Scientist: The target is an ATPase from Cytophagales, possibly just one domain of it: MKTKLYEIPGKLEGYYYPENNLIIDHWTNLSVTFEEWKSTIYDIGILDFAAKNQVKFWITDSSEATGVFKSEIQEFRESTSSHDMAKSGIQQYFTVLPKNSSISKLSLRTTSKAYSGRGAMLSHAVETMEEAMEMIRQ

The starting binder is a nanobody, numbered sequentially along its chain: QVQLQESGGGLVQPGGSLRLSCAASGSTDGINSMGWYRQVPGKERELVATIRNDGGTNFADSARGRFTISRGNAKNTVYLQMNNLKPEDTAVYYCWSVIVDVEIDQTWGQGTQVTVSS

Predicted starting complex, target first:
Amino acid sequence: MKTKLYEIPGKLEGYYYPENNLIIDHWTNLSVTFEEWKSTIYDIGILDFAAKNQVKFWITDSSEATGVFKSEIQEFRESTSSHDMAKSGIQQYFTVLPKNSSISKLSLRTTSKAYSGRGAMLSHAVETMEEAMEMIRQ
Amino acid sequence: QVQLQESGGGLVQPGGSLRLSCAASGSTDGINSMGWYRQVPGKERELVATIRNDGGTNFADSARGRFTISRGNAKNTVYLQMNNLKPEDTAVYYCWSVIVDVEIDQTWGQGTQVTVSS
């Protein structure tokens, strides 16, 4: 069972899977302003939702997406959002890379940590949704 | 269920100021954010300003520097101070809130007209 939590029309849809303690969002167009991104990720309260509902896993699926996130968004995600996600109790975060990504194969399946006073979160870049799901099942 | 009531709209000359207020009533526990969007006839509703429970704010480029947003002590009221108003600020302004619990519920007010006319 899944529940639609959020969207940016034509660009993003986010879903909650309560039986899996999981949020998956699907991007079709990454070309958003920082304000659009921030209003969706922060203002509607997805992180508060995750804390209150004990969400442990979050997958951002960019596999079919066009465009790229602005560097400001990428920097904020790594420097601030990763810590806020860890604070919310999310344990693992996955970015599924766009298909035809020119990102170096050496950076594929990279893992990093984000810390909060309440715990740590592992952040992974993977090639496919199946890889993310396999790692969650472990 | 949350109900939102806007006030403070009206007619103002260019360069003038207005202060919008919005009060939330009903089941207001769990309000995560409140704010303001606006809509010009024939266009989509657009962000003006929002404020989260943690005090974080978000502003459209057109509002940044001219508008400020704040919440009342009980966190159930949001204010938008609009300064140096311009004709392009003319729109219906909607209060917006979101409650986070086992769901994410967004609620909209009925709107208040702001008209900036010389």

Every structure and binding outcome here is a computed prediction, not a measurement.

Scientist: The first round makes the binder edits N32A, V102I and I104V. Is predicted binding tighter or looser?

Colleague: Far looser, with no reliable pose. In the starting design, N32 in CDR1 hydrogen-bonds to the backbone of target D43. In CDR3, V102 grazes target F49 and N53, while I104 rests against the target's hydrophobic L5, I44, I46 and F49. Alanine cannot make a side-chain hydrogen bond and valine offers less greasy surface, so either could matter. The edits are dropped.

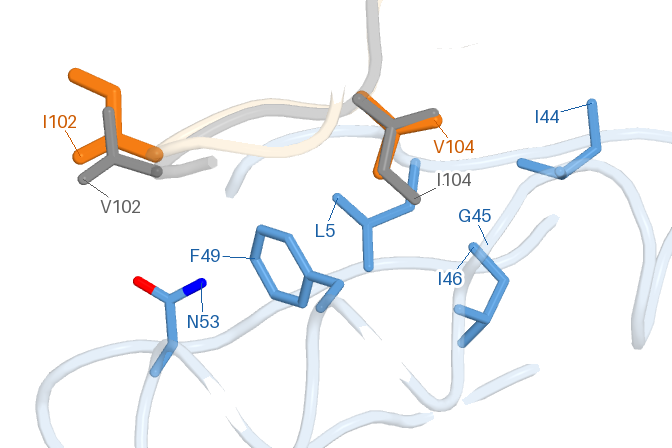
I104V and V102I near target L5, I44, I46 and F49, with old side chains in gray, new ones in orange and target residues in blue. Dashes in these pictures mark polar contacts in a single prediction; the text follows the consensus of the predictions, so the two can differ.

Scientist: Are T50L, R52W and V100K neutral for predicted binding?

Colleague: No, they are very detrimental, and the complex becomes uncertain. In CDR2, T50 hydrogen-bonds to target D43, and R52 forms a salt bridge with it while leaning on target Y42. Leucine and tryptophan give up that hydroxyl and that charge. V100K also puts a charge where CDR3 covers target G45, D48 and F49. We keep the starting design.

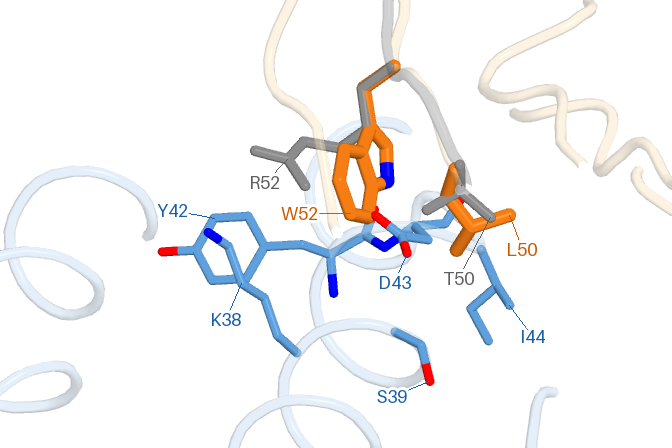
R52W and T50L laid onto the earlier pose, near target K38, Y42 and D43.

Scientist: Would S33H, V98T and V100F be a step backward?

Colleague: Yes, predicted binding worsens sharply, and no convincing pose emerges. The binder's small S33 hydrogen-bonds to the backbone of target D43, and V98 touches target I44. Rings at 33 and 100 may crowd the interface, and threonine brings a polar group to a hydrophobic contact. I can't separate those effects, and none of the edits stays.

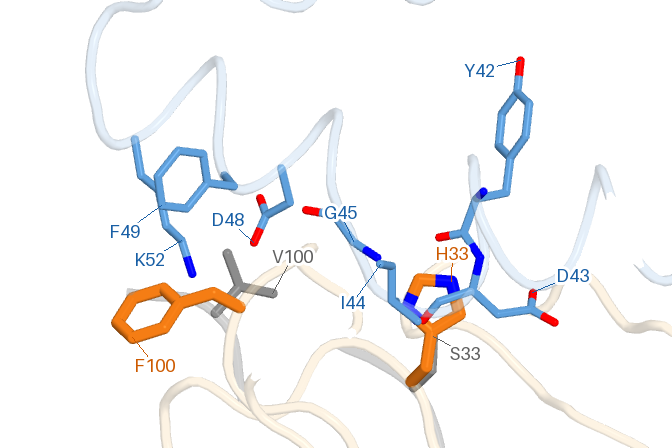
V100F and S33H laid onto the earlier pose, near target D43, G45, D48 and F49.

Scientist: Are V98H, V102L and Q106E, all in CDR3, an upgrade?

Colleague: No, a large predicted downgrade, without a dependable pose. Binder V102 and Q106 only brush the target, whereas V98 sits against target I44, where histidine may be too bulky. Glutamate also adds negative charge near an already acidic site. The starting design stands.

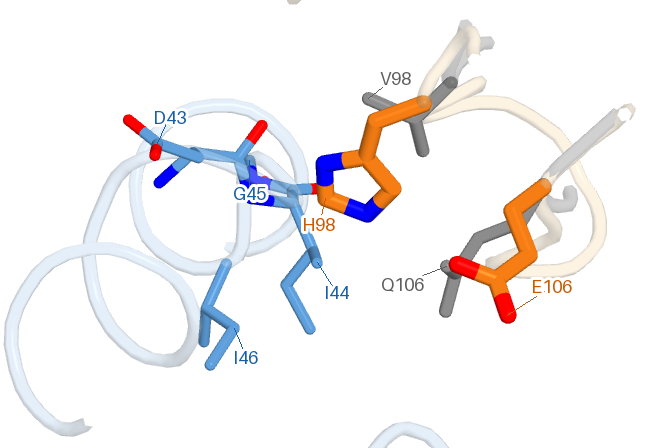
V98H and Q106E laid onto the earlier pose, near target D43, I44 and I46.

Scientist: Is the V100L, E103D variant predicted to bind more tightly than the best design so far?

Colleague: No, much more weakly, and its placement is unclear. Both edits look mild, and binder E103 merely skims target F49. But V100 fits against target G45, D48 and F49 while its backbone hydrogen-bonds to target K52. Leucine's longer reach might disturb that fit, though the shorter acid could contribute too. Both are discarded.

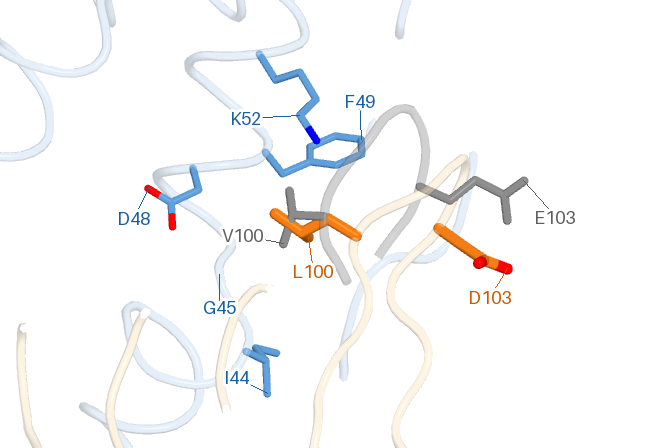
V100L and E103D near target G45, D48, F49 and K52.

Scientist: Relative to the best design so far, is the V98A, E103K variant a tighter or a looser binder?

Colleague: Tighter, by prediction. Binder A98 still touches target I44, and K103 skims target F49 as glutamate did, so the contacts don't explain the gain. Alanine may let the loop settle more comfortably, or lysine may suit the acidic surface. Both edits carry forward in the new best design so far.

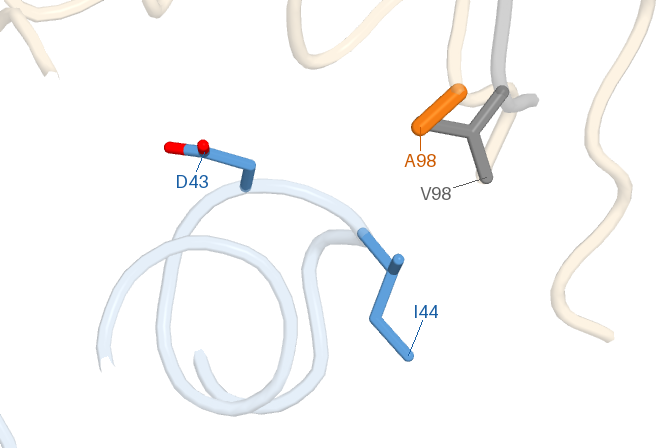
V98A beside target D43 and I44.

Scientist: Tighter or looser after S33R, N58Y and K103N?

Colleague: Far looser in the prediction, which finds no trustworthy pose. N58 in CDR2 hydrogen-bonds to target D43 and the backbone of target E35, and lies against E35 and K38. Tyrosine is unlikely to reproduce that compact bridge, and arginine may not fit where S33 meets the target's backbone. The peripheral lysine goes as well. We keep none of these.

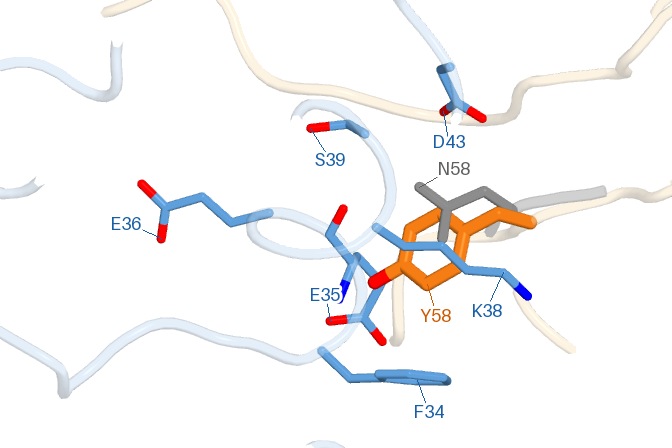
N58Y laid onto the earlier pose, near target E35, K38 and D43.

Scientist: Are I31L, N32Y and V102T neutral as far as binding goes?

Colleague: Yes, about neutral in the model. Binder Y32 gives up asparagine's hydrogen bond to the backbone of target D43, but keeps contact with target G45 and reaches D48, perhaps an even trade. Position 31 has no stable contact either way, and T102 grazes target F49 and N53 as valine did. The edits are not adopted.

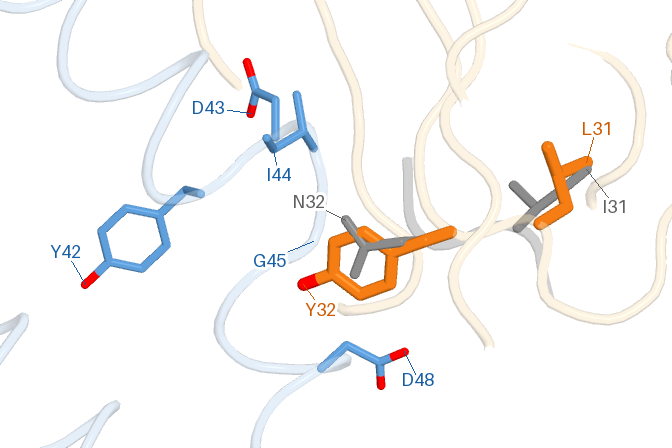
N32Y and I31L near target D43, G45 and D48.

Scientist: Would R52K, A98S and I104A be a step backward?

Colleague: Yes, a big one for predicted binding, with the pose in doubt. Lysine keeps the charge of binder R52 but lacks the flat, forked tip that suits target Y42 and D43. Serine adds polarity beside target I44, and alanine removes most of the side chain covering target I44, I46 and F49. Any of these could hurt, and all are dropped.

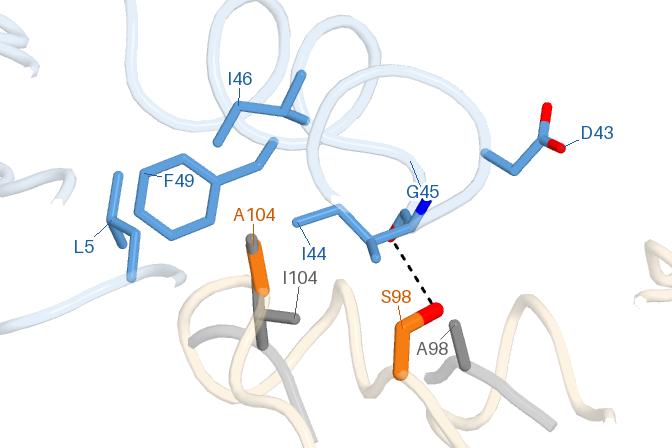
I104A and A98S near target I44, I46 and F49.

Scientist: Are N32Y, V102T and D105T an upgrade?

Colleague: Yes, a predicted upgrade. Binder Y32 again trades its hydrogen bond for packing over target G45 and D48, and T102 stays peripheral. T105, like the aspartate before it, makes no lasting contact, but neighboring Q106 now rests on target I44. Compared with the neutral round, this adds D105T and omits I31L, so either difference could matter. Removing an acid may shift the loop or ease repulsion. All three edits join the best design so far.

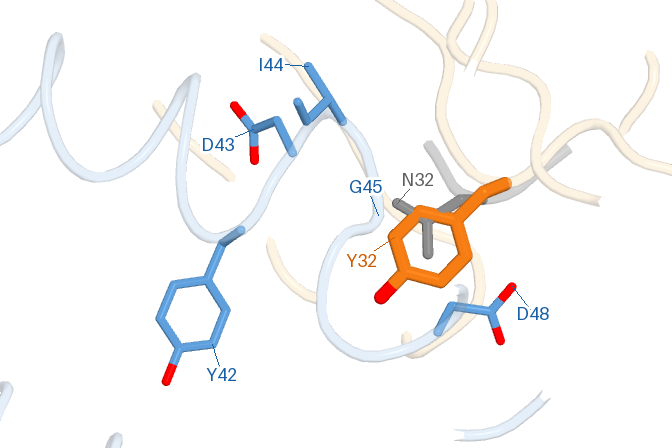
N32Y near target D43, G45 and D48.

Scientist: Is the S33L, N58S variant expected to bind more tightly?

Colleague: No, far more weakly, and it has no settled pose. Leucine lacks the hydroxyl that binder S33 can offer the backbone of target D43. Serine at 58 is polar, but probably too short to link target E35 and D43 as asparagine does. Neither edit is kept.

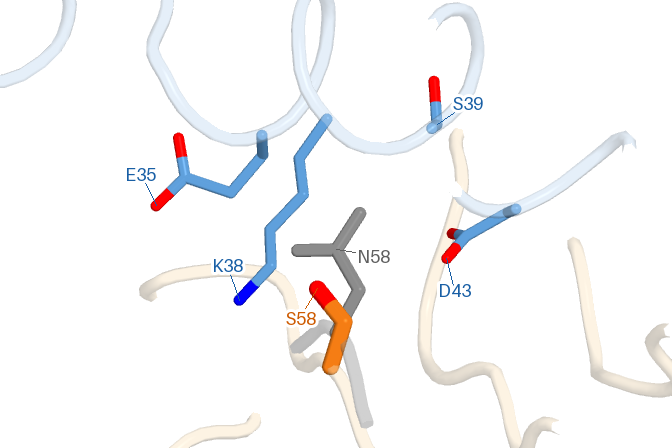
N58S laid onto the earlier pose, near target E35, K38 and D43.

Scientist: Against the best design so far, is the R52K, T57A variant tighter or looser?

Colleague: Much looser, as modeled, with no credible pose. Binder T57 hydrogen-bonds to target K38 through its backbone, which alanine could in principle still do. That points toward the loss of arginine's fit against target Y42 and D43, although threonine may help shape CDR2. Both edits are set aside.

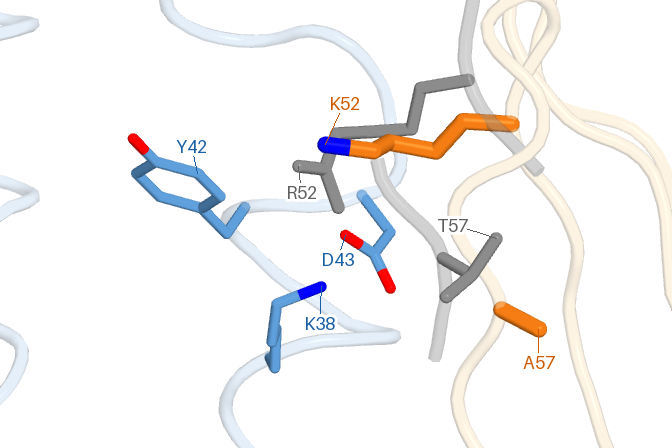
R52K and T57A near target K38, Y42 and D43.

Scientist: Tighter or looser after N58E and I104L?

Colleague: Predicted binding is far looser, though there is a pose to inspect. Binder E58 loses asparagine's hydrogen bonds and puts a negative charge beside target E35. L104 keeps target L5, I44 and F49 but loses I46. Elsewhere, binder T50 and W96 lose their hydrogen bond and packing, respectively, with target D43, and D101 loses its backbone bond to target N53. New contacts from binder Y32 to target I44 and binder L47 to target S39 apparently don't compensate. The edits are dropped.

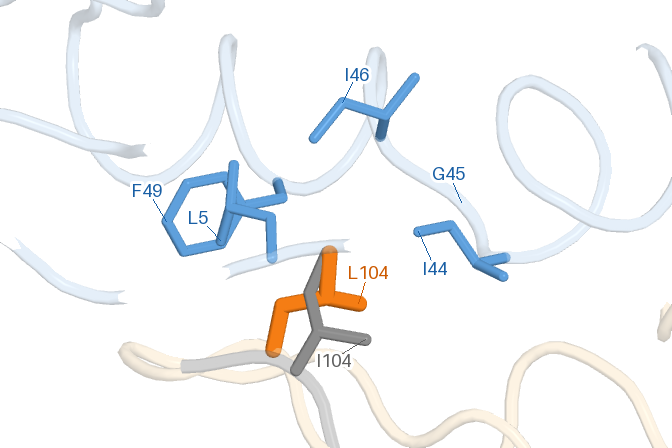
I104L among target L5, I44, I46 and F49.

Scientist: Are T50Y, N58R and T102L a neutral change?

Colleague: No, they are predicted to be strongly detrimental, leaving the pose unresolved. Binder T102 is marginal, but T50 and N58 both hydrogen-bond to target D43, and much larger replacements may not fit around it. Arginine could attract target E35, yet would also sit near the positive target K38. The best design so far is unchanged.

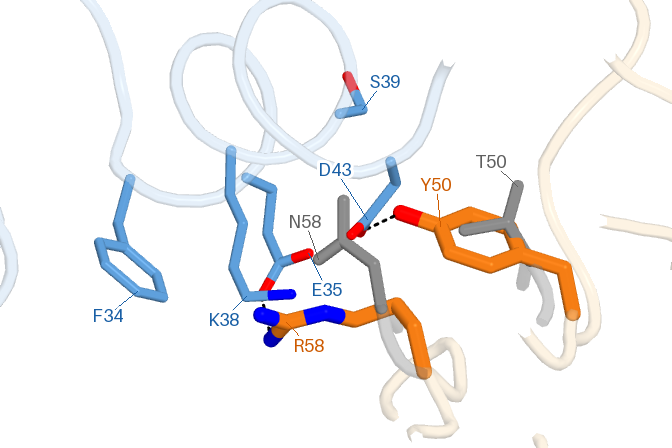
N58R and T50Y near target E35, K38 and D43.

Scientist: Would S33R, T50H and N58Y set the binder back?

Colleague: Yes, modeled binding worsens greatly, with no reliable placement. All three original residues hydrogen-bond to target D43, through its backbone in the case of S33. The replacements can donate hydrogen bonds too, but enlarging them all at once probably spoils the geometry. None carries forward.

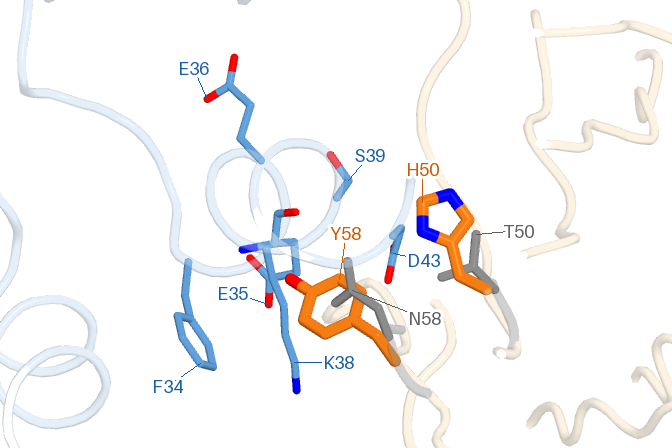
N58Y and T50H laid onto the earlier pose, near target E35, K38 and D43.

Scientist: Are Y32Q, T50H and Q106W an upgrade?

Colleague: No, a steep predicted downgrade, although most of their contacts survive. Binder H50 still hydrogen-bonds to target D43, and W106 still touches target I44. Q32 keeps target D48 but loses G45. That seems little for so large a drop, so the contacts don't fully explain it. We leave these edits out.

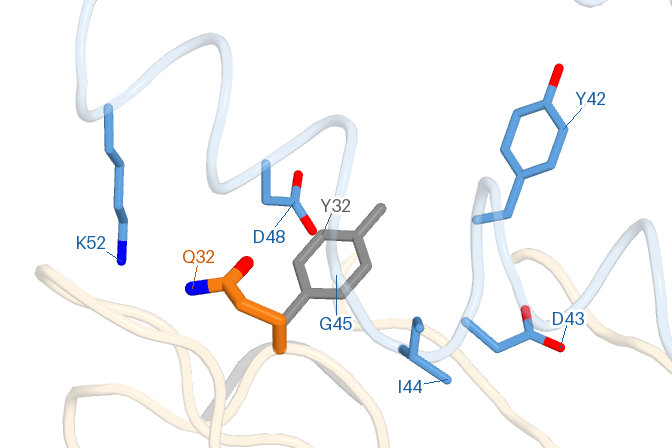
Y32Q near target G45 and D48.

Scientist: Does the Y32R, S33G, A98V variant bind more tightly in the prediction?

Colleague: No, it is much weaker. Binder R32 keeps the packing on target G45 and D48 and even adds a salt bridge to D48. But G33 loses the hydrogen bond to the backbone of target D43, and while the restored V98 touches target I44, binder Q106 no longer does. A new salt bridge doesn't guarantee a better interface. These edits are discarded.

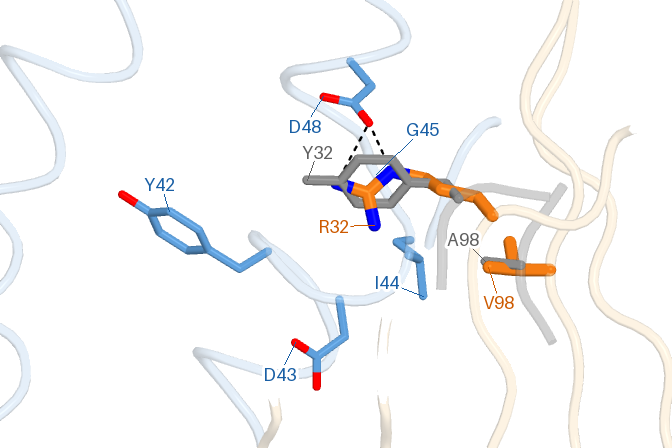
Y32R and A98V near target I44, G45 and D48.

Scientist: Relative to the best design so far, is the Y32D, R52F variant tighter or looser?

Colleague: Far looser by prediction, and no firm pose forms. Aspartate would put a negative charge beside target D48. Phenylalanine removes the likely repulsion between binder R52 and target K38, but also the salt bridge to target D43, which may matter more. Neither is kept.

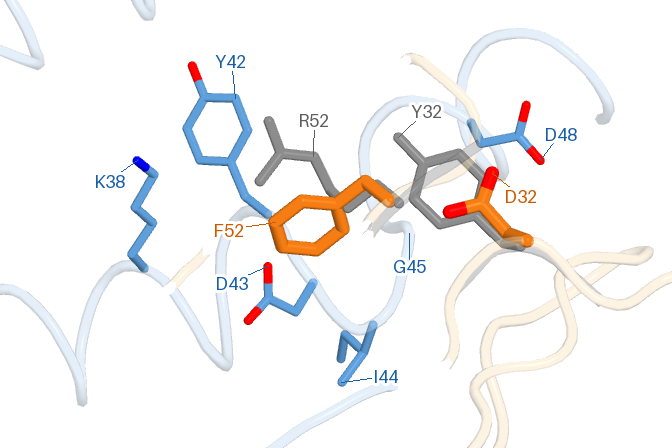
R52F and Y32D laid onto the earlier pose, near target K38, Y42, D43 and D48.

Scientist: Which design is best overall?

Colleague: The one carrying N32Y, V98A, V102T, E103K and D105T. It is predicted to bind far better than the start, with a confidently modeled interface: QVQLQESGGGLVQPGGSLRLSCAASGSTDGIYSMGWYRQVPGKERELVATIRNDGGTNFADSARGRFTISRGNAKNTVYLQMNNLKPEDTAVYYCWSAIVDTKITQTWGQGTQVTVSS

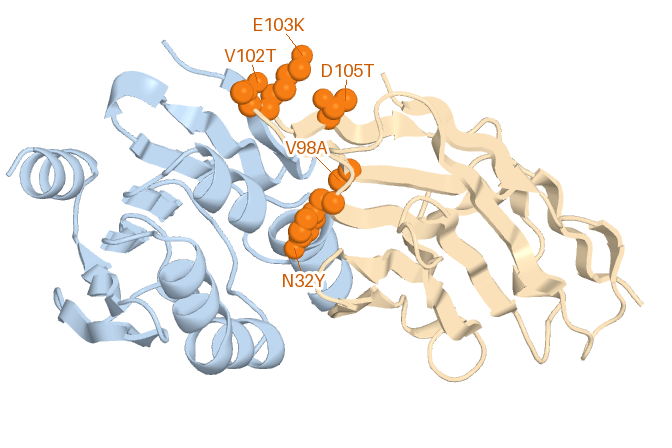
The final complex, with the target in pale blue, the binder in pale orange and side chains that differ from the start as orange spheres.

Scientist: What does this target want from a binder?

Colleague: No edit appears alone, so the preferences are inferred. The predictions favor a closely fitted polar cluster around target D43: compact hydrogen bonders at binder S33, T50 and N58, arginine at 52, and W96 packed alongside. Binder N58 and the framework's R64 also engage target E35.

Next to that, they favor a snug hydrophobic fit from CDR3, with a small A98 against target I44, V100 over G45 and F49, and I104 across L5, I44, I46 and F49. Backbone hydrogen bonds from binder T57, V100 and D101 reach target K38, K52 and N53. At the rim, tyrosine suits binder position 32, and both improvements include removing a CDR3 acid, at 103 and then 105.

They argue against bulky replacements around target D43, new acids facing target E35 or D48, and polar residues at binder position 98. Even conservative swaps at binder R52, V100 and I104 appear only in variants predicted to bind far more weakly.